The target is a DNA binding protein from Poushouvirus, possibly just one domain of it.

Target sequence: MDDFLLHSLGKSLRSLELCGDSLDELLLPRSAPGADGAGVAPSQMGSRPPLSIPIVDLKVETERVLCFWSGLLAQTLGVRCVESRAVAARAEFLSHWLLELEQMPWAERCASEVIAQSRLVVATVEDAGSEPVREPIELGSVREVVSWARLLGYRVSVRSAYRWISEGRLASIGEEGAAAVIRLDDLLECCGRLGKIDVAQRVC

Starting minibinder: SSSREIVEEVKEELREIGEEFLEEIRERELSEREFFEMLEELRDIYKDLISRHDFSEEELDEIYEVEFRVKRSLRQEFRRQ

Predicted structure:
Amino acid sequence: MDDFLLHSLGKSLRSLELCGDSLDELLLPRSAPGADGAGVAPSQMGSRPPLSIPIVDLKVETERVLCFWSGLLAQTLGVRCVESRAVAARAEFLSHWLLELEQMPWAERCASEVIAQSRLVVATVEDAGSEPVREPIELGSVREVVSWARLLGYRVSVRSAYRWISEGRLASIGEEGAAAVIRLDDLLECCGRLGKIDVAQRVC
Amino acid sequence: SSSREIVEEVKEELREIGEEFLEEIRERELSEREFFEMLEELRDIYKDLISRHDFSEEELDEIYEVEFRVKRSLRQEFRRQ
Repeated sequence: MDDFLLHSLGKSLRSLELCGDSLDELLLPRSAPGADGAGVAPSQMGSRPPLSIPIVDLKVETERVLCFWSGLLAQTLGVRCVESRAVAARAEFLSHWLLELEQMPWAERCASEVIAQSRLVVATVEDAGSEPVREPIELGSVREVVSWARLLGYRVSVRSAYRWISEGRLASIGEEGAAAVIRLDDLLECCGRLGKIDVAQRVC
Repeated sequence: SSSREIVEEVKEELREIGEEFLEEIRERELSEREFFEMLEELRDIYKDLISRHDFSEEELDEIYEVEFRVKRSLRQEFRRQ
């Protein structure tokens, strides 16, 4: 793994460690935005930010990514892993062992996934705290674009996106390492044929 | 002021612990497992030190940089064996 990628991973892990509590705070009840996923809640016509981004899904996916890589690293090194699944705890573990992580044959794959998740988490935390409505990425790896689509309320998986690419329904406009590069707008059009998140159509 | 003073105390404590660990590596050959146990101990100490005060993100980054440099020095010394 080159020095630039290692530095980027280190910064991403530090951001996740420091932002972990902020992400959890965004899940605490507030005056409820009306029916999230239940249709038209408030009838306000202003340019309000969308409140339908599923922060819980972002937290769960971020926990999954960090738990996977931290668990694999701990097993490989024979060291004690953390018991908590919390984003901050798992990010701290990976940050502590960063220089051992660098030596792994899977280090670049880990870095790619963690950096992508960190960007989504930081963007979400900053948007909730102080920024005007921010725009999603225009294009990126399938994993990044699917993560943004899910944040925008669309039910889609990385596997579905790859299947649509193989079927010729979703254009791959390039590759970034082993990952296909796609446009967010193109992915959302594929999802739009099925509508927004529809609980009746989705099992999992 | 006093928050700044606490930051510098934590950084110095990490450096002192690092020097003690470096001396241990120089005095006897460690197995890889013993070295990883040393790094696990350093992690526990680091986590305890940063939990003693409500540090800002910038202060936590300063402390982290010291801990990172300590780990790098320990690893370099271990590899010399």

The structures and binding effects that follow all came from computation, and none was measured.

## Variant 1

With p.Glu40Ile/p.Arg43Gln, the modelled interaction got much weaker, and the binder could not be placed reliably. Both edits were in its second helix. In the parent, Glu40 lay against target Val79 and Trp97 and hydrogen-bonded to the Arg80 backbone, while binder Arg43 formed a salt bridge with target Glu92. Isoleucine cannot make that hydrogen bond and glutamine has no charge, so either edit may have mattered.

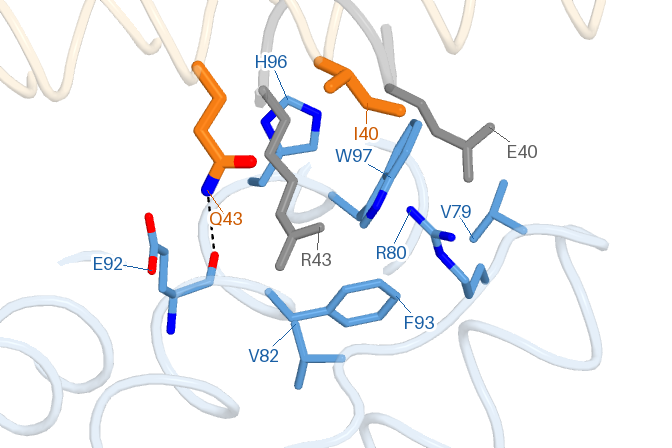
The p.Glu40Ile/p.Arg43Gln edits near target Val79, Arg80, Glu92, His96 and Trp97, with old side chains gray, new ones orange and target residues blue. Dashes in these pictures mark polar contacts in a single prediction; the text follows the consensus of the predictions, so the two can differ.

## Variant 2

The edits p.Glu29Pro/p.Glu32Gln/p.Arg43His were expected to help, and this variant became the parent. Binder positions 29, in a loop, and 32, in the second helix, made no lasting target contact. His43 still rested against target His96 but gave up the salt bridge to Glu92. The binder also shifted, losing hydrogen bonds from its residues 39, 40 and 60. Perhaps the shorter side chain suited the new pose, but the contacts did not explain the gain.

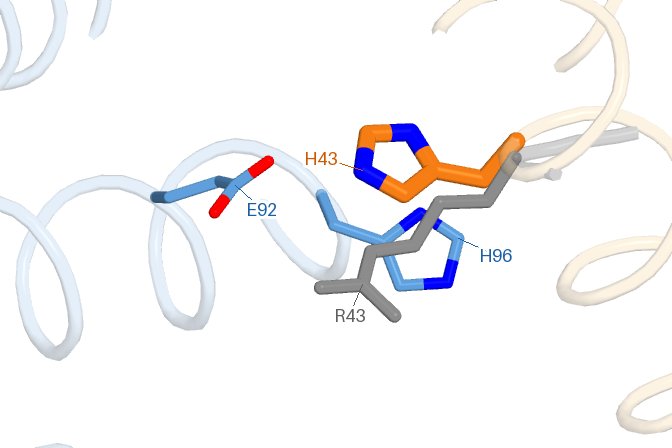
The p.Arg43His edit beside target Glu92 and His96, with the old binder overlaid on the new pose.

## Variant 3

After p.Arg52Asn/p.Arg72Lys, the modelled interaction was essentially unchanged, and the parent stayed. Binder position 52 had no regular partner on the target. In the third helix, Arg72 had only grazed target Leu6 and Leu99, and lysine still grazed Leu99 with the same positive charge.

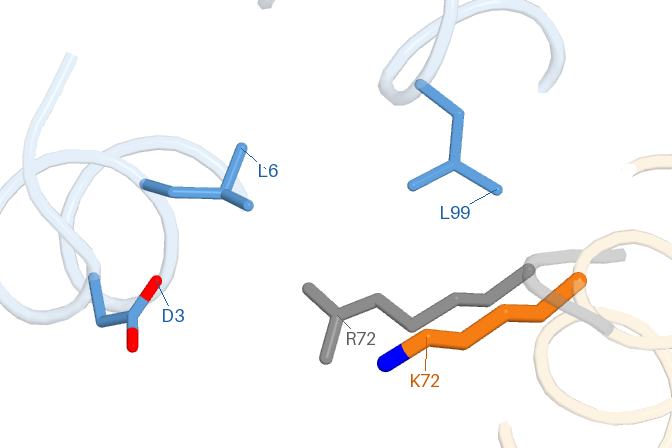
The p.Arg72Lys edit near target Asp3, Leu6 and Leu99.

## Variant 4

Next came p.Phe36Gln/p.Glu59Lys/p.Arg75Pro, which was expected to hurt badly and gave no trustworthy pose. Binder Phe36 had nestled among target Leu77, Val79, Trp97 and Glu100, a largely hydrophobic patch ill suited to glutamine. Binder Arg75 had leaned on target Leu99, and proline there could also disrupt the third helix. Both were likelier causes than position 59, which lacked a stable contact.

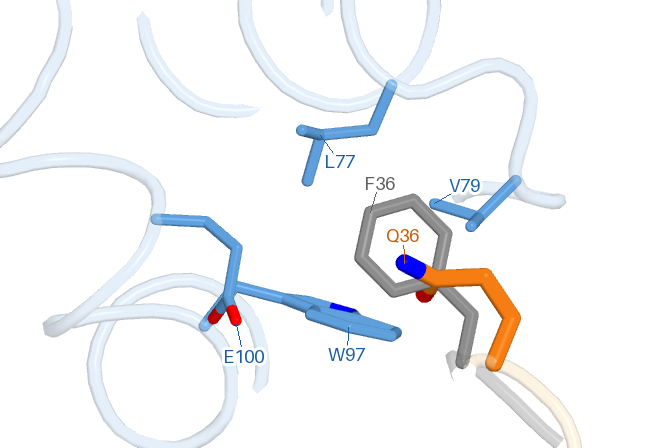
The p.Phe36Gln edit among target Leu77, Val79, Trp97 and Glu100, with the variant overlaid on the parent's pose.

## Variant 5

The pair p.Glu40Thr/p.Asp48Glu made the modelled interaction much stronger, and both edits were carried forward. Binder Glu40 had pressed against target Trp97, whereas threonine only brushed His96 and Trp97. Position 48, also in the second helix, stayed out of steady contact, and binder Asp61 gained a salt bridge to target Lys11. A smaller, uncharged residue at 40 may have let the helices settle better, though that edit was never tested alone.

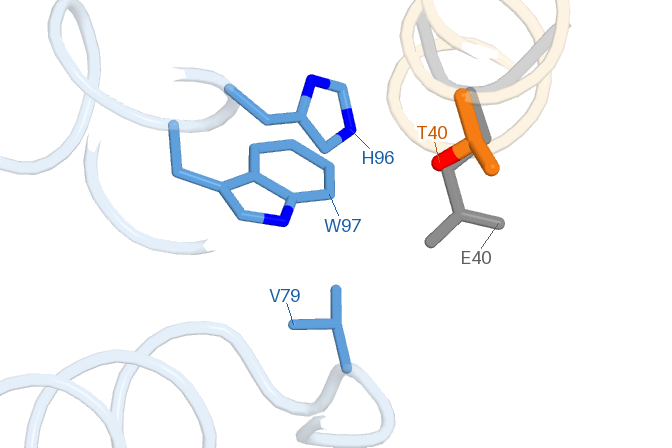
The p.Glu40Thr edit near target Val79, His96 and Trp97.

## Variant 6

For p.Leu60Ala/p.Arg72Tyr, the modelled interaction was far weaker. In the binder's third helix, Leu60 had covered target Leu18, but alanine only skimmed Arg14. Tyr72 sat more firmly on target Leu99, and binder Lys71 gained contact with target His96. However, binder Asp61, Tyr64 and Phe68 lost links to target Lys11, the Ser95 backbone and Leu98, respectively, suggesting that this helix was less well seated.

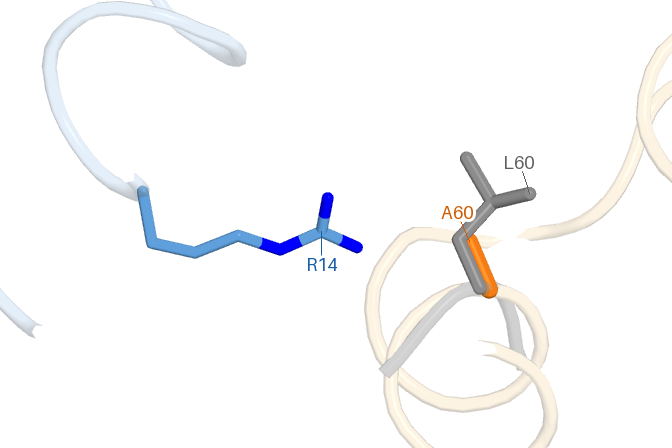
The p.Leu60Ala edit beside target Arg14, with the old binder overlaid on the new pose.

## Variant 7

Combining p.Met38His/p.Lys47Arg in the second helix was expected to hurt considerably. The contacts offered no explanation: binder Arg47 kept the salt bridge that lysine had made with target Glu92, and position 38 had no consistent target contact either way. Histidine might have disturbed the binder's own packing, but that was only a guess.

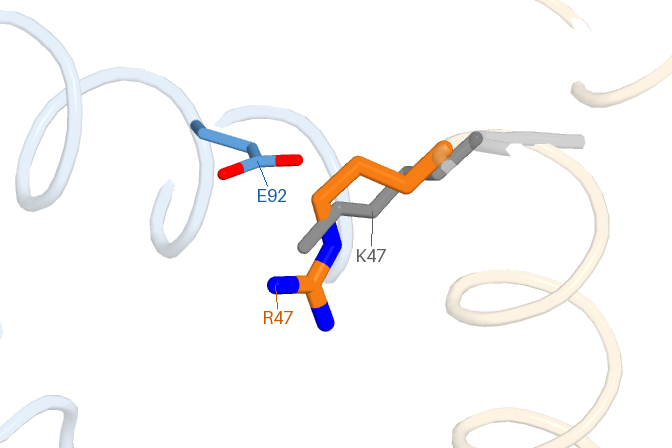
The p.Lys47Arg edit opposite target Glu92.

## Variant 8

With p.His43Gln/p.Glu65Tyr, the modelled interaction weakened sharply, leaving the pose uncertain. In this parent, binder His43 hydrogen-bonded to target Glu92 while lying against His96, and a flexible glutamine may not have done both jobs. Binder Glu65, in the third helix, had lightly touched target His7 and Arg14, so a bulky, neutral tyrosine there was also suspect.

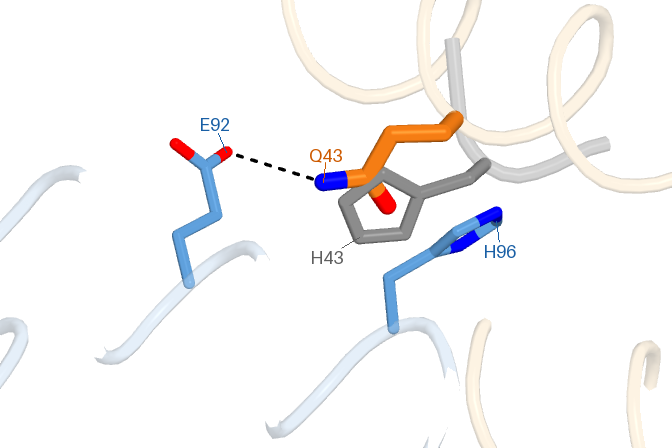
The p.His43Gln edit beside target Glu92 and His96.

## Variant 9

The combination p.Lys47His/p.Asp61Trp/p.Tyr64Gln was expected to hurt severely, and no dependable pose emerged. Binder Lys47 had paired with target Glu92, and binder Asp61 with target Lys11 and Arg14. Binder Tyr64 had rested on target Arg14 and hydrogen-bonded to Ser95. Charge pairing on both helices and an aromatic ring went at once, so the blame could not be divided.

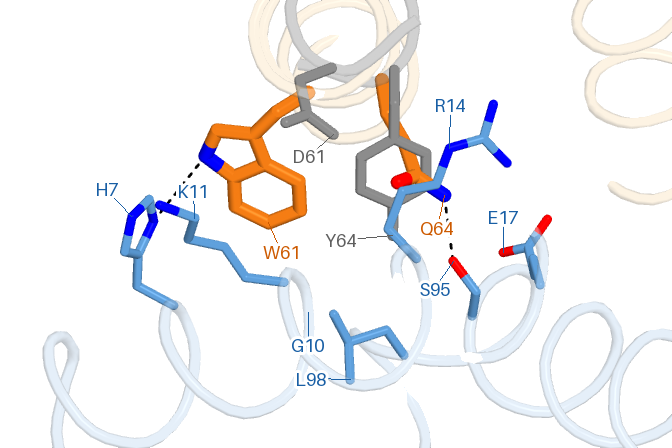
The p.Asp61Trp/p.Tyr64Gln edits near target Lys11, Arg14, Ser95 and Leu98.

## Variant 10

In the third helix, p.Glu57Tyr/p.Leu60Trp/p.Arg75Tyr made the modelled interaction weaker. Binder Tyr57 kept contact with target Leu18, and binder Trp60 spread across target Arg14, Glu17 and Leu18. Binder Tyr75 stayed against target Leu99 but traded a hydrogen bond with its backbone for one with Glu100. Meanwhile, binder Tyr64 and Lys71 lost hydrogen bonds to target Ser95 and His96. The large rings may have added surface at the helix's ends while unseating its middle.

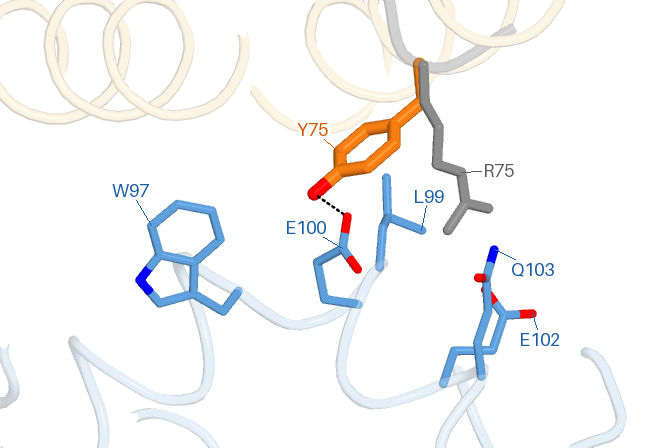
The p.Arg75Tyr edit near target Leu99, Glu100 and Glu102.

## Variant 11

With p.Phe35Tyr/p.Lys47Arg/p.Phe68Leu, the modelled interaction got stronger, and this variant became the parent. Each edited residue kept its target partners: Tyr35 grazed Glu100, Arg47 paired with Glu92, and Leu68 lay against Leu98 and Leu99.

The differences appeared elsewhere. Binder Thr40 settled against target His96, binder Glu57 hydrogen-bonded to target Ser15, and binder Leu60 reached target Arg14. Binder Asp61, Tyr64 and Lys71 lost polar links to target Lys11, the Ser95 side chain and His96, respectively. The smaller leucine may have allowed a better fit, though no edit was isolated. Arginine at 47 was evidently acceptable here, which cast more suspicion on p.Met38His in variant 7.

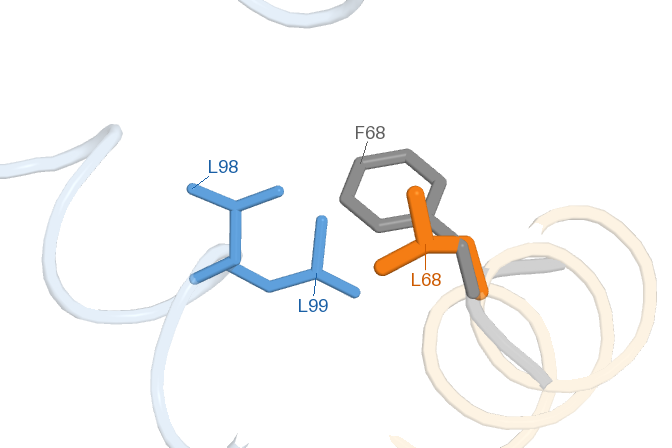
The p.Phe68Leu edit against target Leu98 and Leu99, with the old binder overlaid on the new pose.

## Variant 12

The edits p.Leu39Pro/p.Asp61Glu/p.Tyr64Phe were expected to hurt greatly. Binder Pro39 still met target Trp97, but proline could distort the second helix. Binder Glu61 touched target Lys11 instead of forming a salt bridge with Arg14. Phe64 kept its ring against target Arg14 and Leu98 but lacked the hydroxyl to bond with the Ser95 backbone. Binder His43, Glu57 and Leu60 also lost contacts, suggesting a wider disturbance.

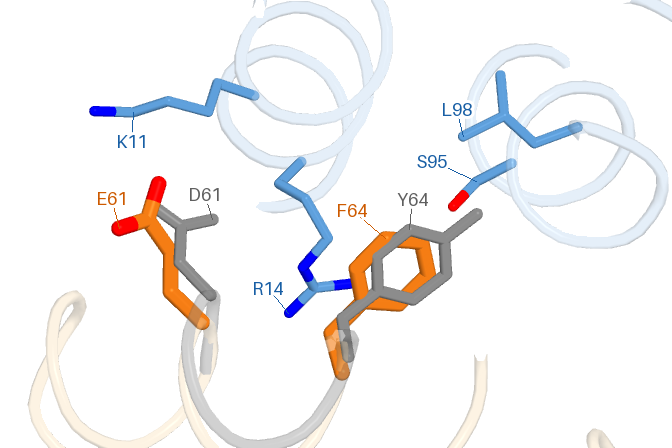
The p.Asp61Glu/p.Tyr64Phe edits near target Lys11, Arg14, Ser95 and Leu98.

## Variant 13

A much weaker modelled interaction followed p.Ser2Asp/p.Leu68Ala, with no convincing placement of the binder. Its Ser2, in the N-terminal loop, had made no lasting target contact. The likelier cause was alanine at 68, probably too short to cover target Leu98 and Leu99.

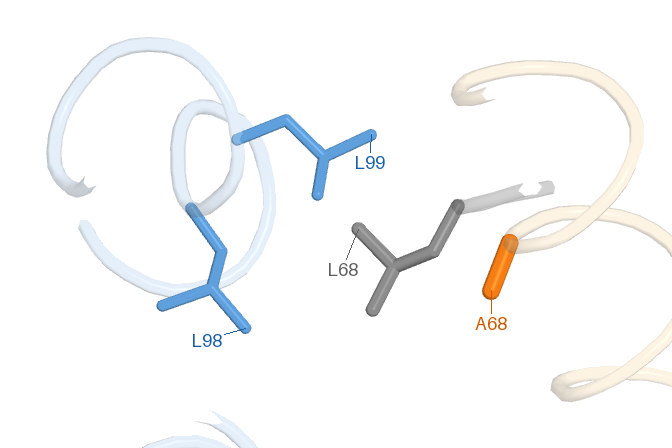
The p.Leu68Ala edit facing target Leu98 and Leu99.

## Variant 14

Together, p.Phe36Leu/p.Arg47His/p.Asp61Leu were expected to hurt substantially, and the pose was unreliable. Leucine at binder position 36 remained hydrophobic but offered less surface to the patch around target Trp97. The other edits took away the charges that had paired with target Glu92 and Arg14, so leucine at 36 could not be judged separately.

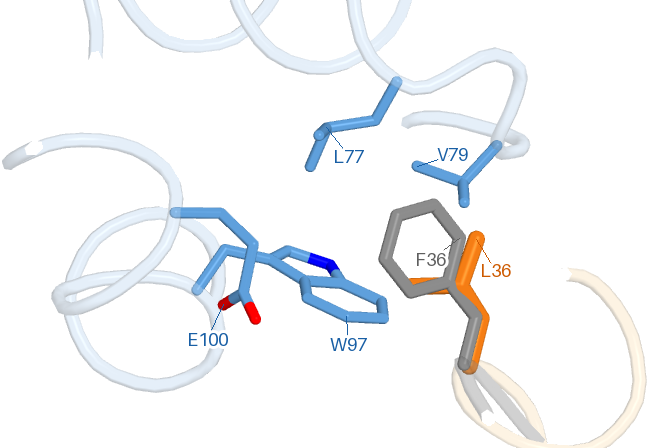
The p.Phe36Leu edit among target Leu77, Val79, Trp97 and Glu100.

## Variant 15

The pair p.Ser56Ile/p.Leu60Ile left the modelled interaction about as it was, and the parent was retained. Binder position 56, in a loop, found no steady partner. Ile60 met target Arg14 and Leu18 just as leucine had, suggesting that a similarly sized hydrophobic side chain could do the job.

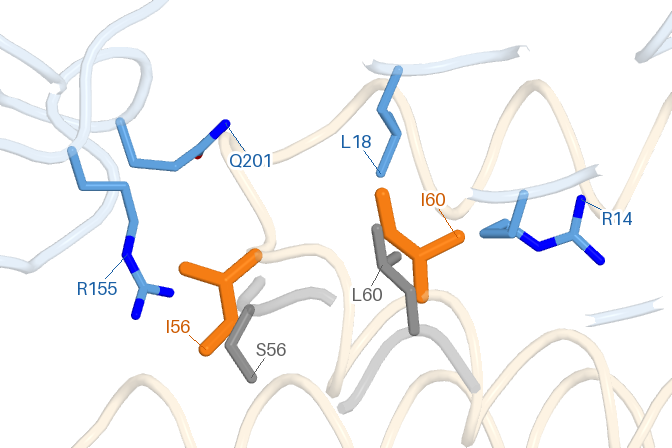
The p.Ser56Ile/p.Leu60Ile edits with target Arg14, Leu18, Arg155 and Gln201.

## Variant 16

Under p.His43Gln/p.Ser51Pro/p.Leu68Val, the modelled interaction became far weaker, and no clear pose was found. Glutamine again displaced the binder histidine that touched target Glu92 and His96. Binder position 51 had no stable target contact, but proline could break the second helix, and Val68 had less reach toward target Leu98 and Leu99. Any of these could have contributed.

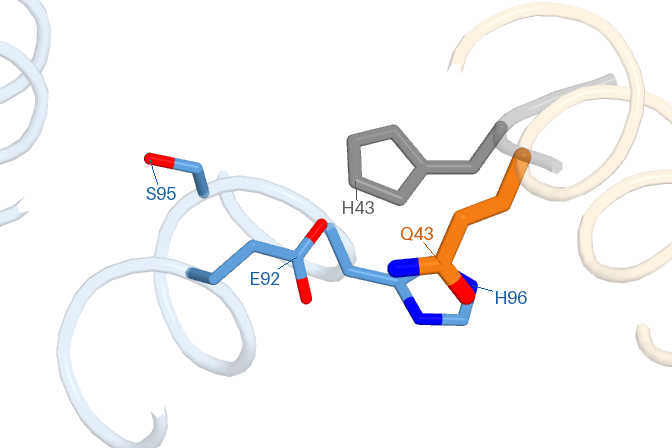
The p.His43Gln edit near target Glu92, Ser95 and His96, with the variant overlaid on the parent's pose.

## Variant 17

The edits p.Arg47Met/p.Asp54Gly/p.Arg79Val were expected neither to help nor to hurt appreciably, so the parent stood. Binder Met47 still lay against target Glu92 without a salt bridge, and binder His43 lost its hydrogen bond to that glutamate. In a binder loop, Gly54 just reached target Leu194, while the valine at binder position 79 gave up a hydrogen bond to target Gln103. Those polar links seemed dispensable in this combination.

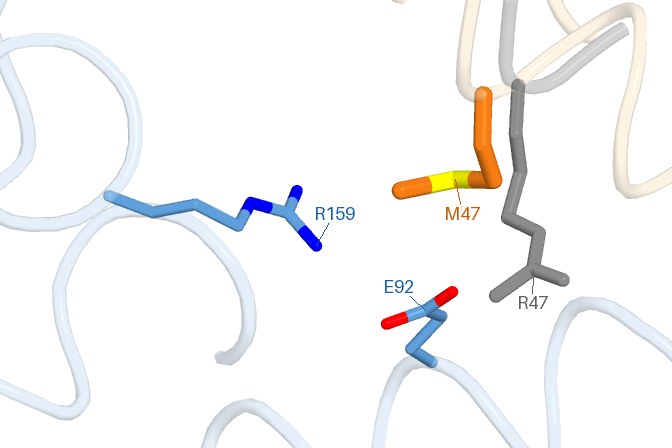
The p.Arg47Met edit near target Glu92 and Arg159.

## The design and its target

The best design overall was variant 11, which also carried the edits of variants 2 and 5. Its modelled interaction was much stronger than the starting design's, and its interface was predicted with confidence.

Final minibinder: SSSREIVEEVKEELREIGEEFLEEIRERPLSQREYFEMLTELHDIYRELISRHDFSEEELDEIYEVELRVKRSLRQEFRRQ

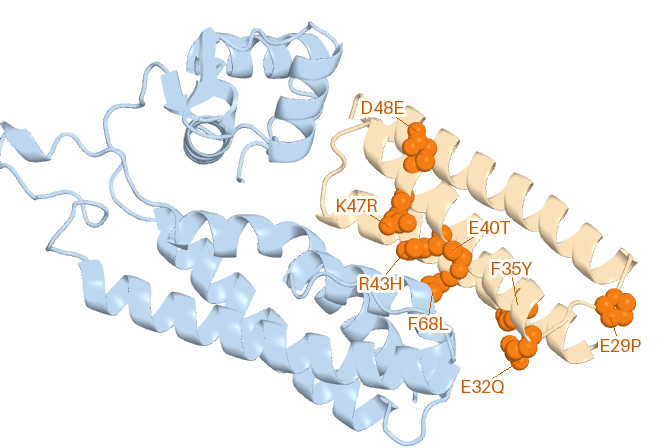
The final complex, with the target pale blue, the binder pale orange and side chains that differ from the start as orange spheres.

Because edits always came in groups, the preferences at individual positions remained inferences. On the binder's second helix, the predictions favored Phe36 in the patch formed by target Leu77, Val79, Trp97 and Glu100, with binder Leu39 also against Trp97. They favored a small polar threonine at 40 and histidine at 43, both meeting target His96. Position 47 appeared to need a long side chain against target Glu92, though not necessarily a charged one.

On the third helix, the predictions favored leucine or isoleucine at 60 against target Arg14 and Leu18, aspartate at 61 to pair with Arg14, and tyrosine at 64 to lie against Arg14 and Leu98 while bonding to the Ser95 backbone. Leucine at 68 suited target Leu98 and Leu99. Binder Glu57, Glu65, Lys71 and Arg75 added polar links to target Ser15, His7, His96 and Glu102, respectively.

The predictions argued against proline inside these helices, glutamine at 43, histidine at 47, and shrinking the hydrophobic residues at 36, 60 or 68. Crowding the third helix with aromatic rings also fared poorly. What they favored was moderately sized side chains that kept both helices seated on the target.